# Designing a minibinder against a Bdellovibrionales thioesterase

A phenylalanine projecting from a helix, beside an open strand edge, was the landmark of this site on a Bdellovibrionales thioesterase. Every structure and binding outcome described here came from computational prediction, and none was measured.

The target sequence was: MTEIFKNRIQIKFHQADPAGIMYFAQIFTLAHDSFELFIQKAGFTWTEWFQENKYLIPIRHAESDFQRPFLAGQFYEIEVTVAHFSTSSFQMQYTFKKNDVIHAVVKMIHTCLDKSSFQKINLPEDIKTRLSPFLKET

The starting minibinder, 76 residues long, was: GFSIFSRLPDGYYVQRVVVRDKDGKVLAELELDSPSFTVEIDKKYKPGIATLEITVRSDDGYIQTAKMRFDLSDNN

Predicted structure:
């Protein structure tokens, strides 16, 4: 059974153009904001993930697929799930909804590297264990 | 390697995409007029905070440009 982390956001004035359309690049910022909340829900502290640097965990791939534009002042729900584990990586999915209608899907692939050699490592067990409850069932 | 893909909703078109490293050096630049883009960076590049800048036009001719920062790791 998959847990789904949910986060509700409002598009702010500064995130949109004069016509009230959110700058499309902002979707990646919103997704990453939700990721920061998500890893804390999954059992990491913010400091543990972003400052203690036990591993290097860069994003190797980011994609967005919009069905509808986002409007300044409006509220959207972000559903956060783990889409896939691989040998050294995990894929996050962020489904942006308003009134149960999907407005966009963002996917990000995070790859785990050794801090000193910058070579890929097997996905660490602490990451796999804590993220597994959020893995989408097939 | 590092890659980015976006597909925009109907009526919106990507006109320009620029990726810069932490020092401002251009790693990739696209000029197009398409509802989607892909950028792939498989050359050696400096790690650190990079920027992605995307310019989009609408059907009625309105143009927006925005920049986001992201963490770019060394790609041996």

That phenylalanine, target F24, lay among binder residues L8, P9, Y12, V56 and Q64. The binder's first strand ran along target R60 to F66, joined by backbone hydrogen bonds. Each candidate made swaps in the running best binder, initially this starting design.

Candidate 1. The swaps F2M, L8F and Y12N were expected to reduce affinity greatly. Methionine kept the old contacts with target I59 and R60, and the new phenylalanine still met target F24 and F66. Asparagine, however, lost the tyrosine's hold on target F24 and P69, and binder P9 slipped away from target R68 and P69. The missing tyrosine ring was a plausible cause.

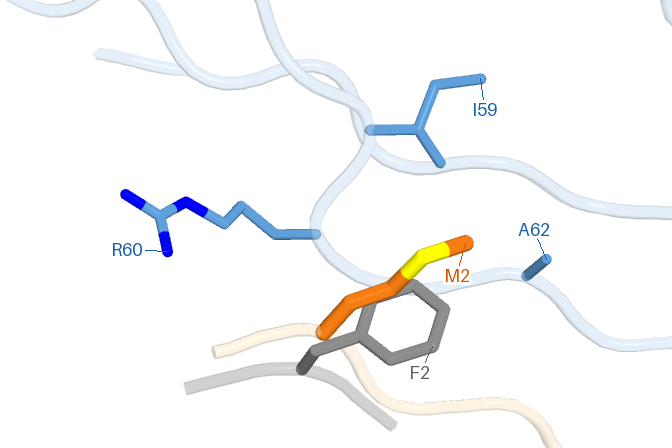
The F2M swap is shown near target I59, R60 and A62, with the old side chain gray, the new one orange and target residues blue. Here and below, any dashes link polar atoms that lie close in one sampled model; the text follows the consensus of the predictions, so the two can differ.

Candidate 2. With G1A, L52R and Q64E, the design was predicted to bind far more weakly. It could not be placed reliably on the target, so only the old contacts offered clues. Binder L52 had rested against target F28, and binder Q64 had hydrogen-bonded to target D17. Putting a charge against that ring, or one acid beside another, may have been costly.

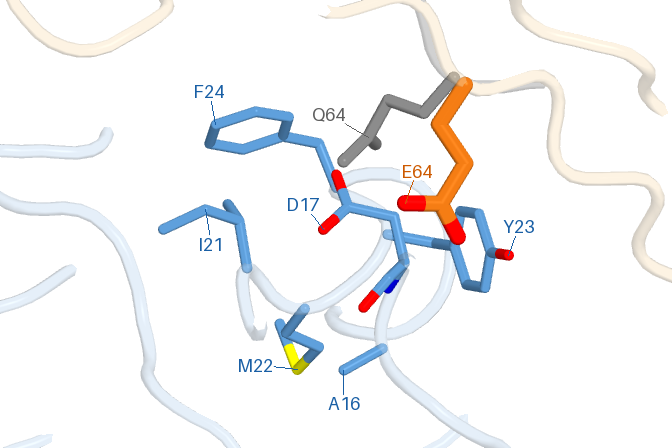
Q64E is laid onto the earlier design's pose, near target D17, Y23 and F24.

Candidate 3. The pair L8M and D74P was expected to enhance affinity. Methionine preserved leucine's contacts with target F24 and F66. Proline settled against target F118, which the aspartate had only grazed, and binder N76 reached that ring too. A nonpolar partner probably suited F118 better, though neither swap was tested alone. Both were carried into the new running best.

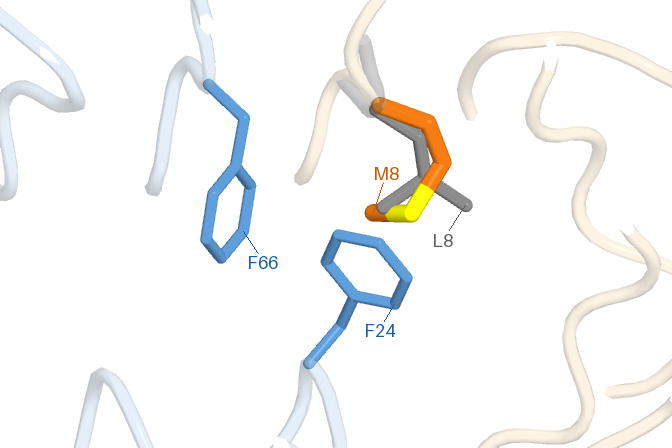
L8M is shown beside target F24 and F66.

Candidate 4. Together, F2W and Q64Y were computed to be strongly unfavorable. Tryptophan lay against target R60 as phenylalanine had. On the binder's sixth strand, tyrosine still touched target D17, Y23 and F24, but lost glutamine's hydrogen bonds to D17 and to the target backbone at I21 and F24. Glutamine's amide can donate and accept hydrogen bonds in a compact space, a role the ring apparently could not fill.

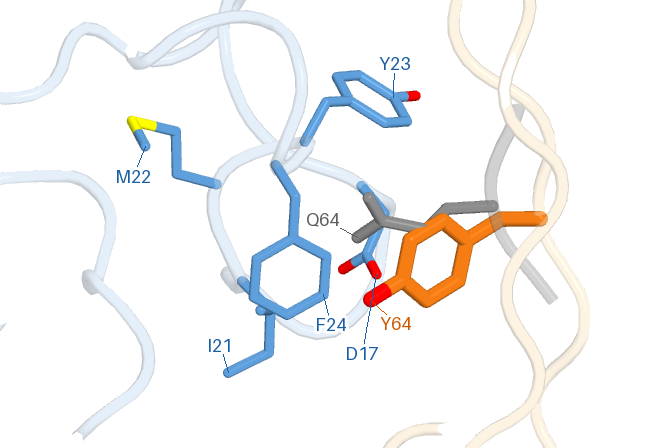
Q64Y is shown with target D17, I21, Y23 and F24.

Candidate 5. With F5R, Y62H and S73P, the design was predicted to bind more tightly. Arginine kept the strand pairing and added a salt bridge to target E63. Histidine hydrogen-bonded to target D17 and touched target A19, where tyrosine had made no lasting contact. Proline extended its loop's contact from target P58 to R60. Any of these could have helped, and all three swaps joined the running best.

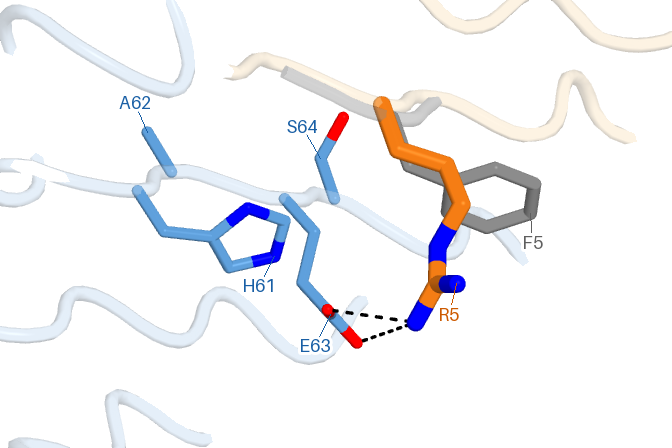
F5R is shown along target H61 to S64.

Candidate 6. A large loss of affinity was expected from A66P, P73E and P74D. Removing the loop prolines loosened contact with target P58 and gave up target R60, L113 and F118, suggesting that acids suited this largely nonpolar patch poorly. The new proline at binder position 66 only brushed target Y23 and, lacking a backbone amide hydrogen, may also have disturbed its own strand.

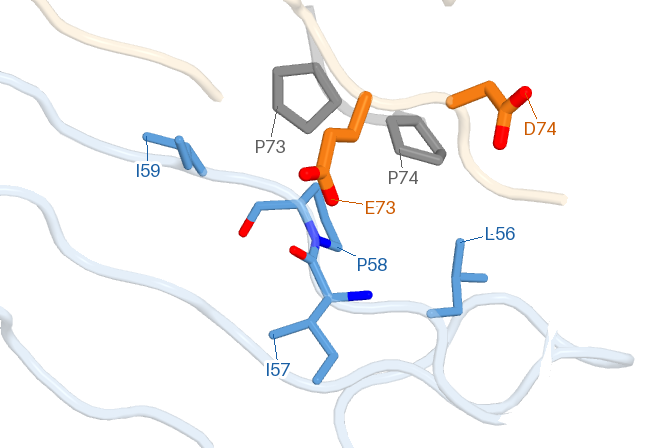
P74D and P73E are shown near target L56 to I59, with the old binder laid onto the new pose.

Candidate 7. R5Q with Y12L was computed to be unfavorable. Glutamine maintained the backbone pairing but gave up the salt bridge to target E63. Leucine, on the binder's second strand, reached target F24 but no longer P69. Either loss could have mattered.

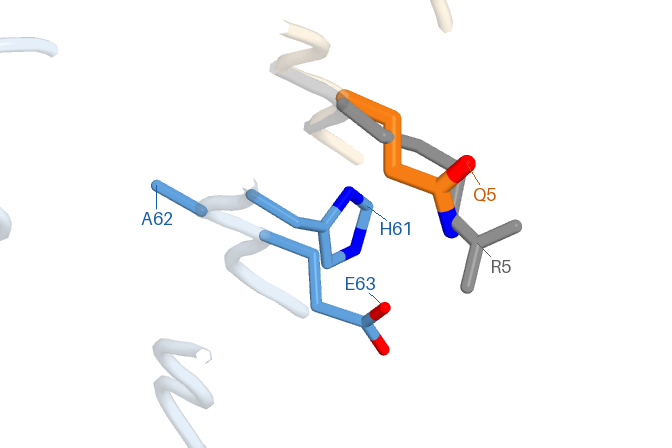
R5Q is shown beside target H61, A62 and E63.

Candidate 8. The swaps S6R, R7L and M68L were expected to reduce affinity sharply. No dependable model of the complex emerged. Previously, binder S6 had hydrogen-bonded to target S64, binder R7 had formed a salt bridge with target D65, and binder M68 had covered target A25 and F28. Crowding at position 6 and loss of the charge pair were possible explanations.

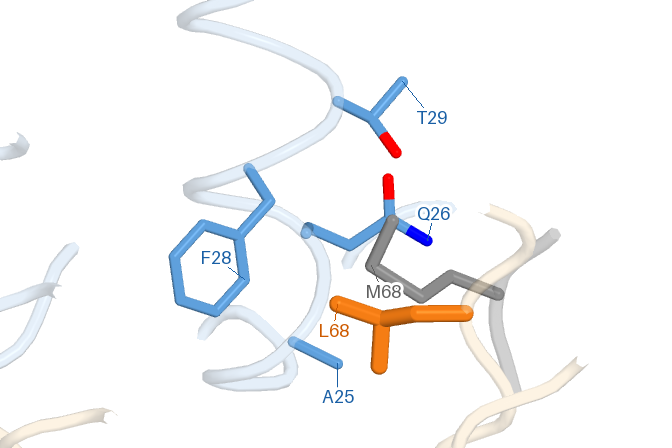
M68L is laid onto the earlier design's pose, near target A25, F28 and T29.

Candidate 9. Carrying Y45D, Q64F and A66M, this design was predicted to bind much more weakly. Binder position 45 had hardly met the target to begin with, and methionine added contacts with target A25 and Q26. Phenylalanine, however, lost glutamine's hydrogen bonds and its contact with target F24. As in candidate 4, the missing amide seemed the likeliest problem.

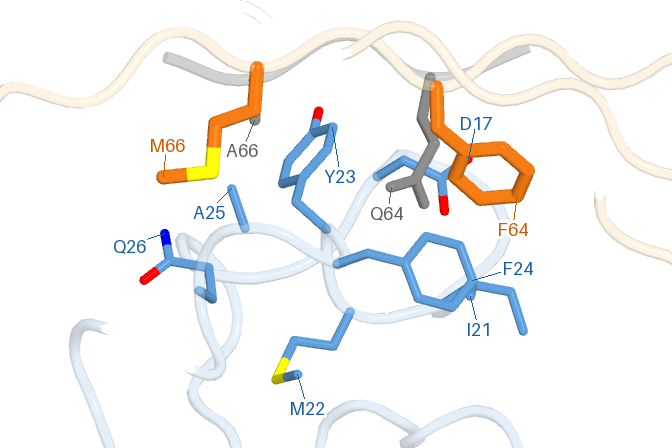
Q64F and A66M are shown with target D17 and I21 to Q26.

Candidate 10. R7Y, V56W and A66L were computed to be highly unfavorable. Tyrosine kept the strand pairing without the salt bridge to target D65. Tryptophan spread across target Y23 and F24, and position 66 moved from target Y23 to A25. Meanwhile binder M8 lost target F66, and binder P9 lost target F24 and R68. The added bulk may have forced the surrounding side chains to rearrange.

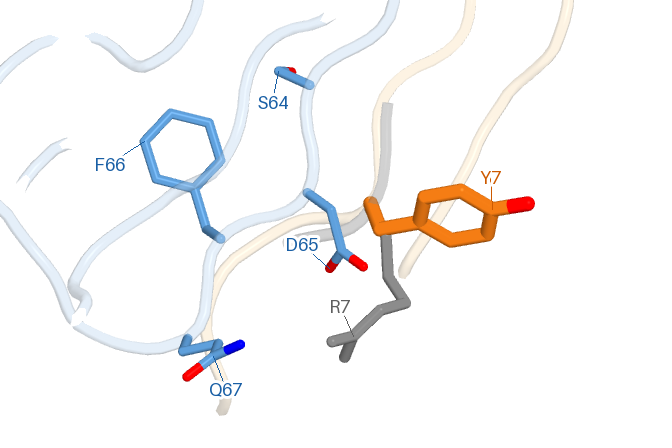
R7Y is shown along target S64 to Q67.

Candidate 11. Weaker binding was predicted for R5E with P9W. Glutamate placed a negative charge near target E63, where arginine had been attracted. Tryptophan reached further, to target I21 and Q67, but binder Y12 lost target P69. Repulsion, displacement of the tyrosine, or both may have outweighed the extra surface.

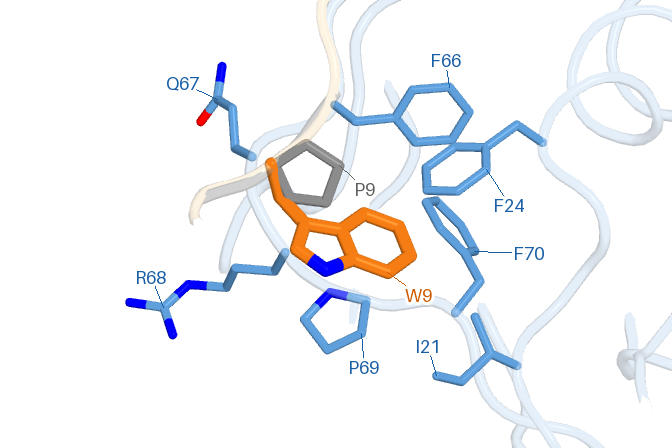
P9W is shown among target I21, F24 and F66 to F70.

Candidate 12. S6G, P9E and N76Q were expected to reduce affinity. Glycine gave up the hydrogen bond to target S64 and may have made the strand more flexible. Glutamate gained a backbone hydrogen bond to target F66, while the terminal glutamine only skimmed the target. Binder M8 lost target F66 and binder Y12 lost target P69, suggesting a looser nonpolar cluster.

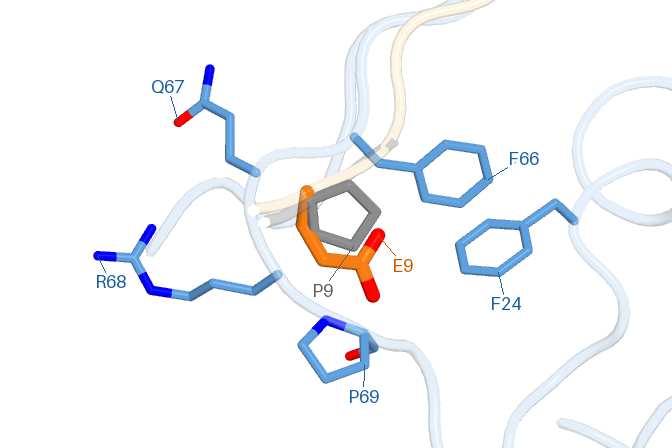
P9E is shown near target F24, F66, R68 and P69.

Candidate 13. F2W, R5W and Y45H left predicted affinity about the same, so the running best stood. Binder position 2 still met target R60, and position 45 lost only a marginal contact. Tryptophan at position 5 kept the backbone pairing and lay across target E63, S64 and D65, perhaps making up for the salt bridge. The tolerance of F2W here pointed toward Q64Y as the trouble in candidate 4.

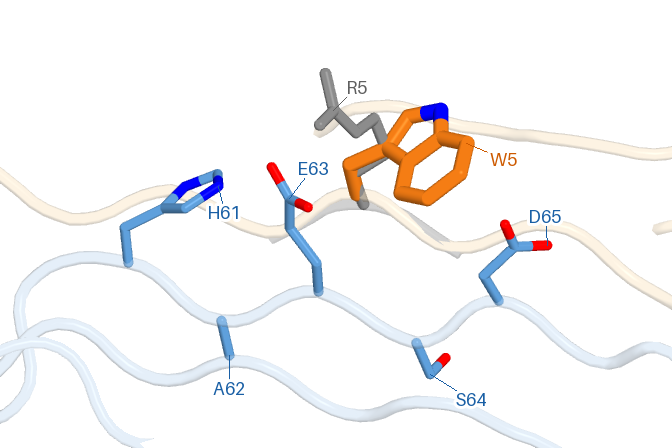
R5W is shown along target H61 to D65.

Candidate 14. With S3E, M8L and Y12R, the design was predicted to bind far more weakly. Glutamate preserved serine's hydrogen bonding, but leucine held target F24 without F66. Arginine abandoned target F24 and P69 for a salt bridge with target D17, and binder P9 also lost F24. The new charge pair apparently did not compensate for the disrupted packing.

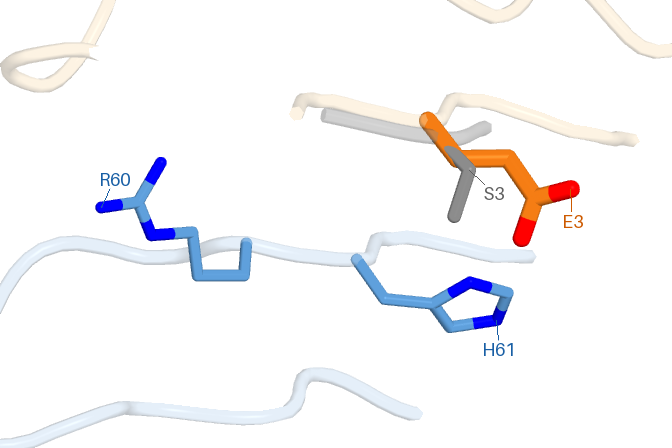
S3E is shown beside target R60 and H61.

Candidate 15. S6T with Q64L was computed to be unfavorable. Threonine retained the hydrogen bond to target S64 and touched target F66, which binder M8 lost. Leucine stayed near target D17 and I21 but made none of glutamine's hydrogen bonds and left target Y23 and F24. Nonpolar contact again seemed a poor substitute for the amide.

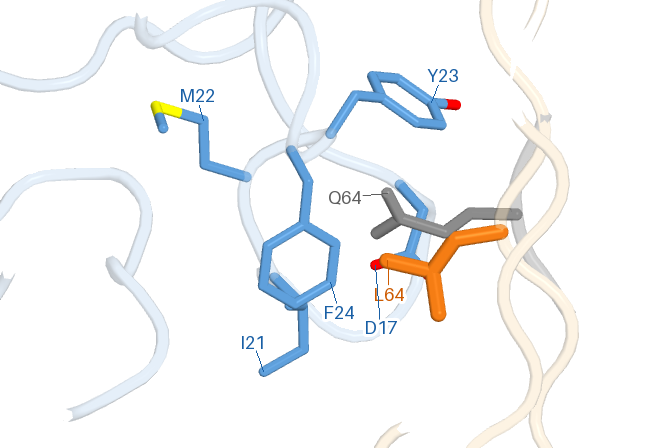
Q64L is shown with target D17 and I21 to F24.

Candidate 16. R5Y and I54V were computed to be roughly neutral and were not kept. Tyrosine preserved the strand pairing and leaned on target E63 without a salt bridge, while the shorter valine drew back from target A25. Like candidate 13, this suggested that an aromatic ring could stand in for arginine at position 5.

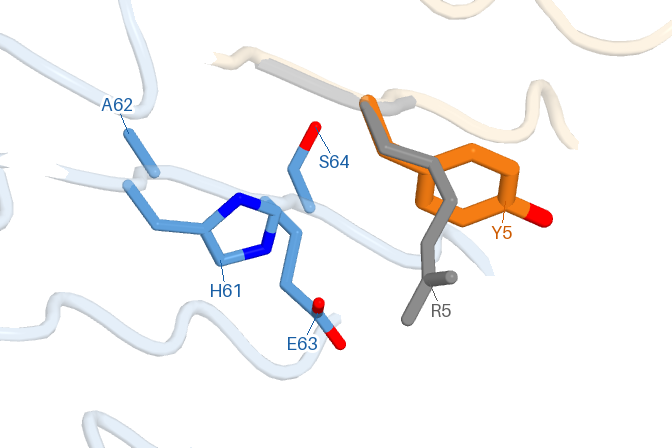
R5Y is shown beside target H61 to S64.

Candidate 17. Little change in affinity was expected from P73A and N76F, and neither was carried forward. Alanine kept target P58 but lost R60. At the binder's previously unengaged end, phenylalanine reached target R60, T111, L113 and K120. The gain and loss may have cancelled, or contacts from a mobile tail may have been worth little.

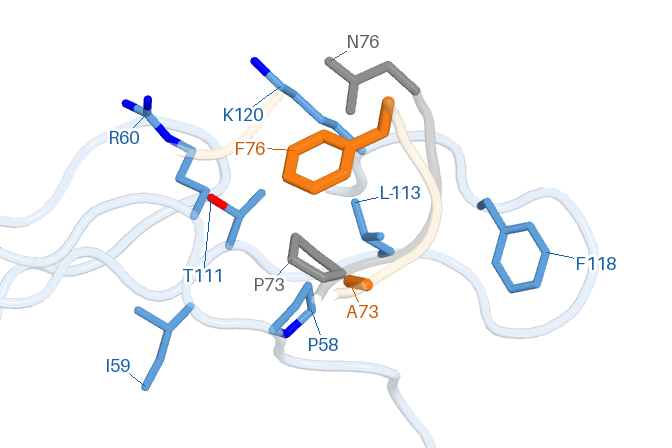
N76F and P73A are shown near target P58, R60, T111, L113 and K120.

Candidate 18. F2L and Y12I were expected to reduce affinity. Leucine still met target R60, whereas isoleucine held target F24 but missed P69, as leucine had in candidate 7. Other contacts slipped too, including binder M8 with target F66 and binder H62 with target A19. An aliphatic side chain seemed too short to span the tyrosine's patch.

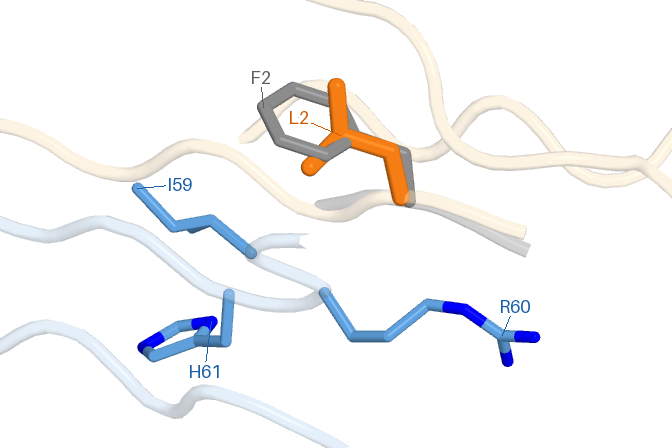
F2L is shown with target I59, R60 and H61.

Candidate 19. With R7Y and I54L, the design was predicted to bind about as tightly as the running best, which stayed unchanged. Tyrosine kept the backbone pairing and traded the salt bridge for packing against target E63 and D65. Leucine met target A25 as isoleucine had. This made V56W and A66L the stronger suspects in candidate 10.

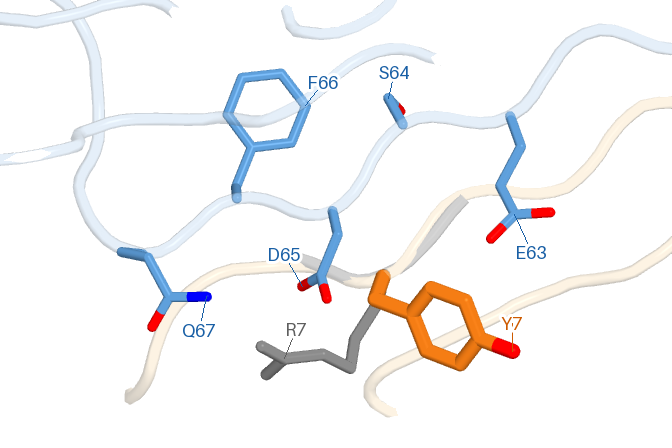
R7Y is shown along target E63 to Q67.

The best design overall was candidate 5, which carried F5R, L8M, Y62H, S73P and D74P. It was predicted to bind more tightly than the starting design, through a confidently modelled interface.

Its sequence was: GFSIRSRMPDGYYVQRVVVRDKDGKVLAELELDSPSFTVEIDKKYKPGIATLEITVRSDDGHIQTAKMRFDLPPNN

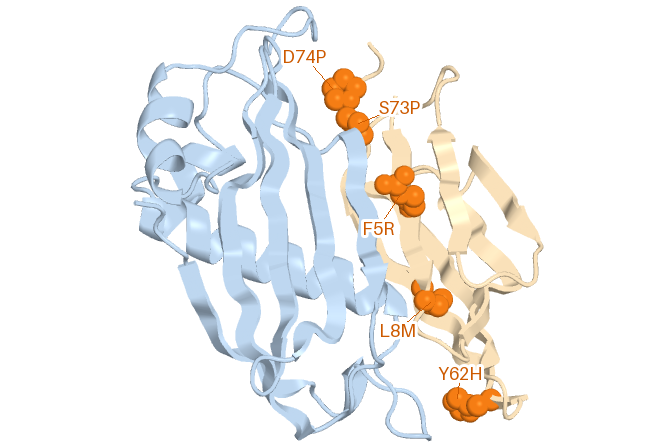
The whole final complex is shown with the target pale blue, the binder pale orange and side chains that differ from the start as orange spheres.

The predictions favored a binder strand paired with target R60 to F66 through the backbone of binder positions 3, 5 and 7. Arginines at 5 and 7 complemented target E63 and D65, although aromatic rings were tolerated there, and serine suited position 6. Around target F24, the preferred arrangement was nonpolar binder M8 and P9, a tyrosine at 12 reaching across to target P69, and a glutamine at 64 hydrogen-bonding to target D17 and the nearby backbone. The favored combinations also put histidine at 62 beside target D17, and prolines at 73 and 74 against target P58, R60, L113 and F118.

The predictions disfavored every candidate that replaced binder Y12 or Q64. They also argued against added bulk at binder positions 56 and 66, an acid facing target E63, and acids at binder positions 73 and 74. Because swaps always came in groups, these preferences remained inferences, best supported where different combinations told the same story.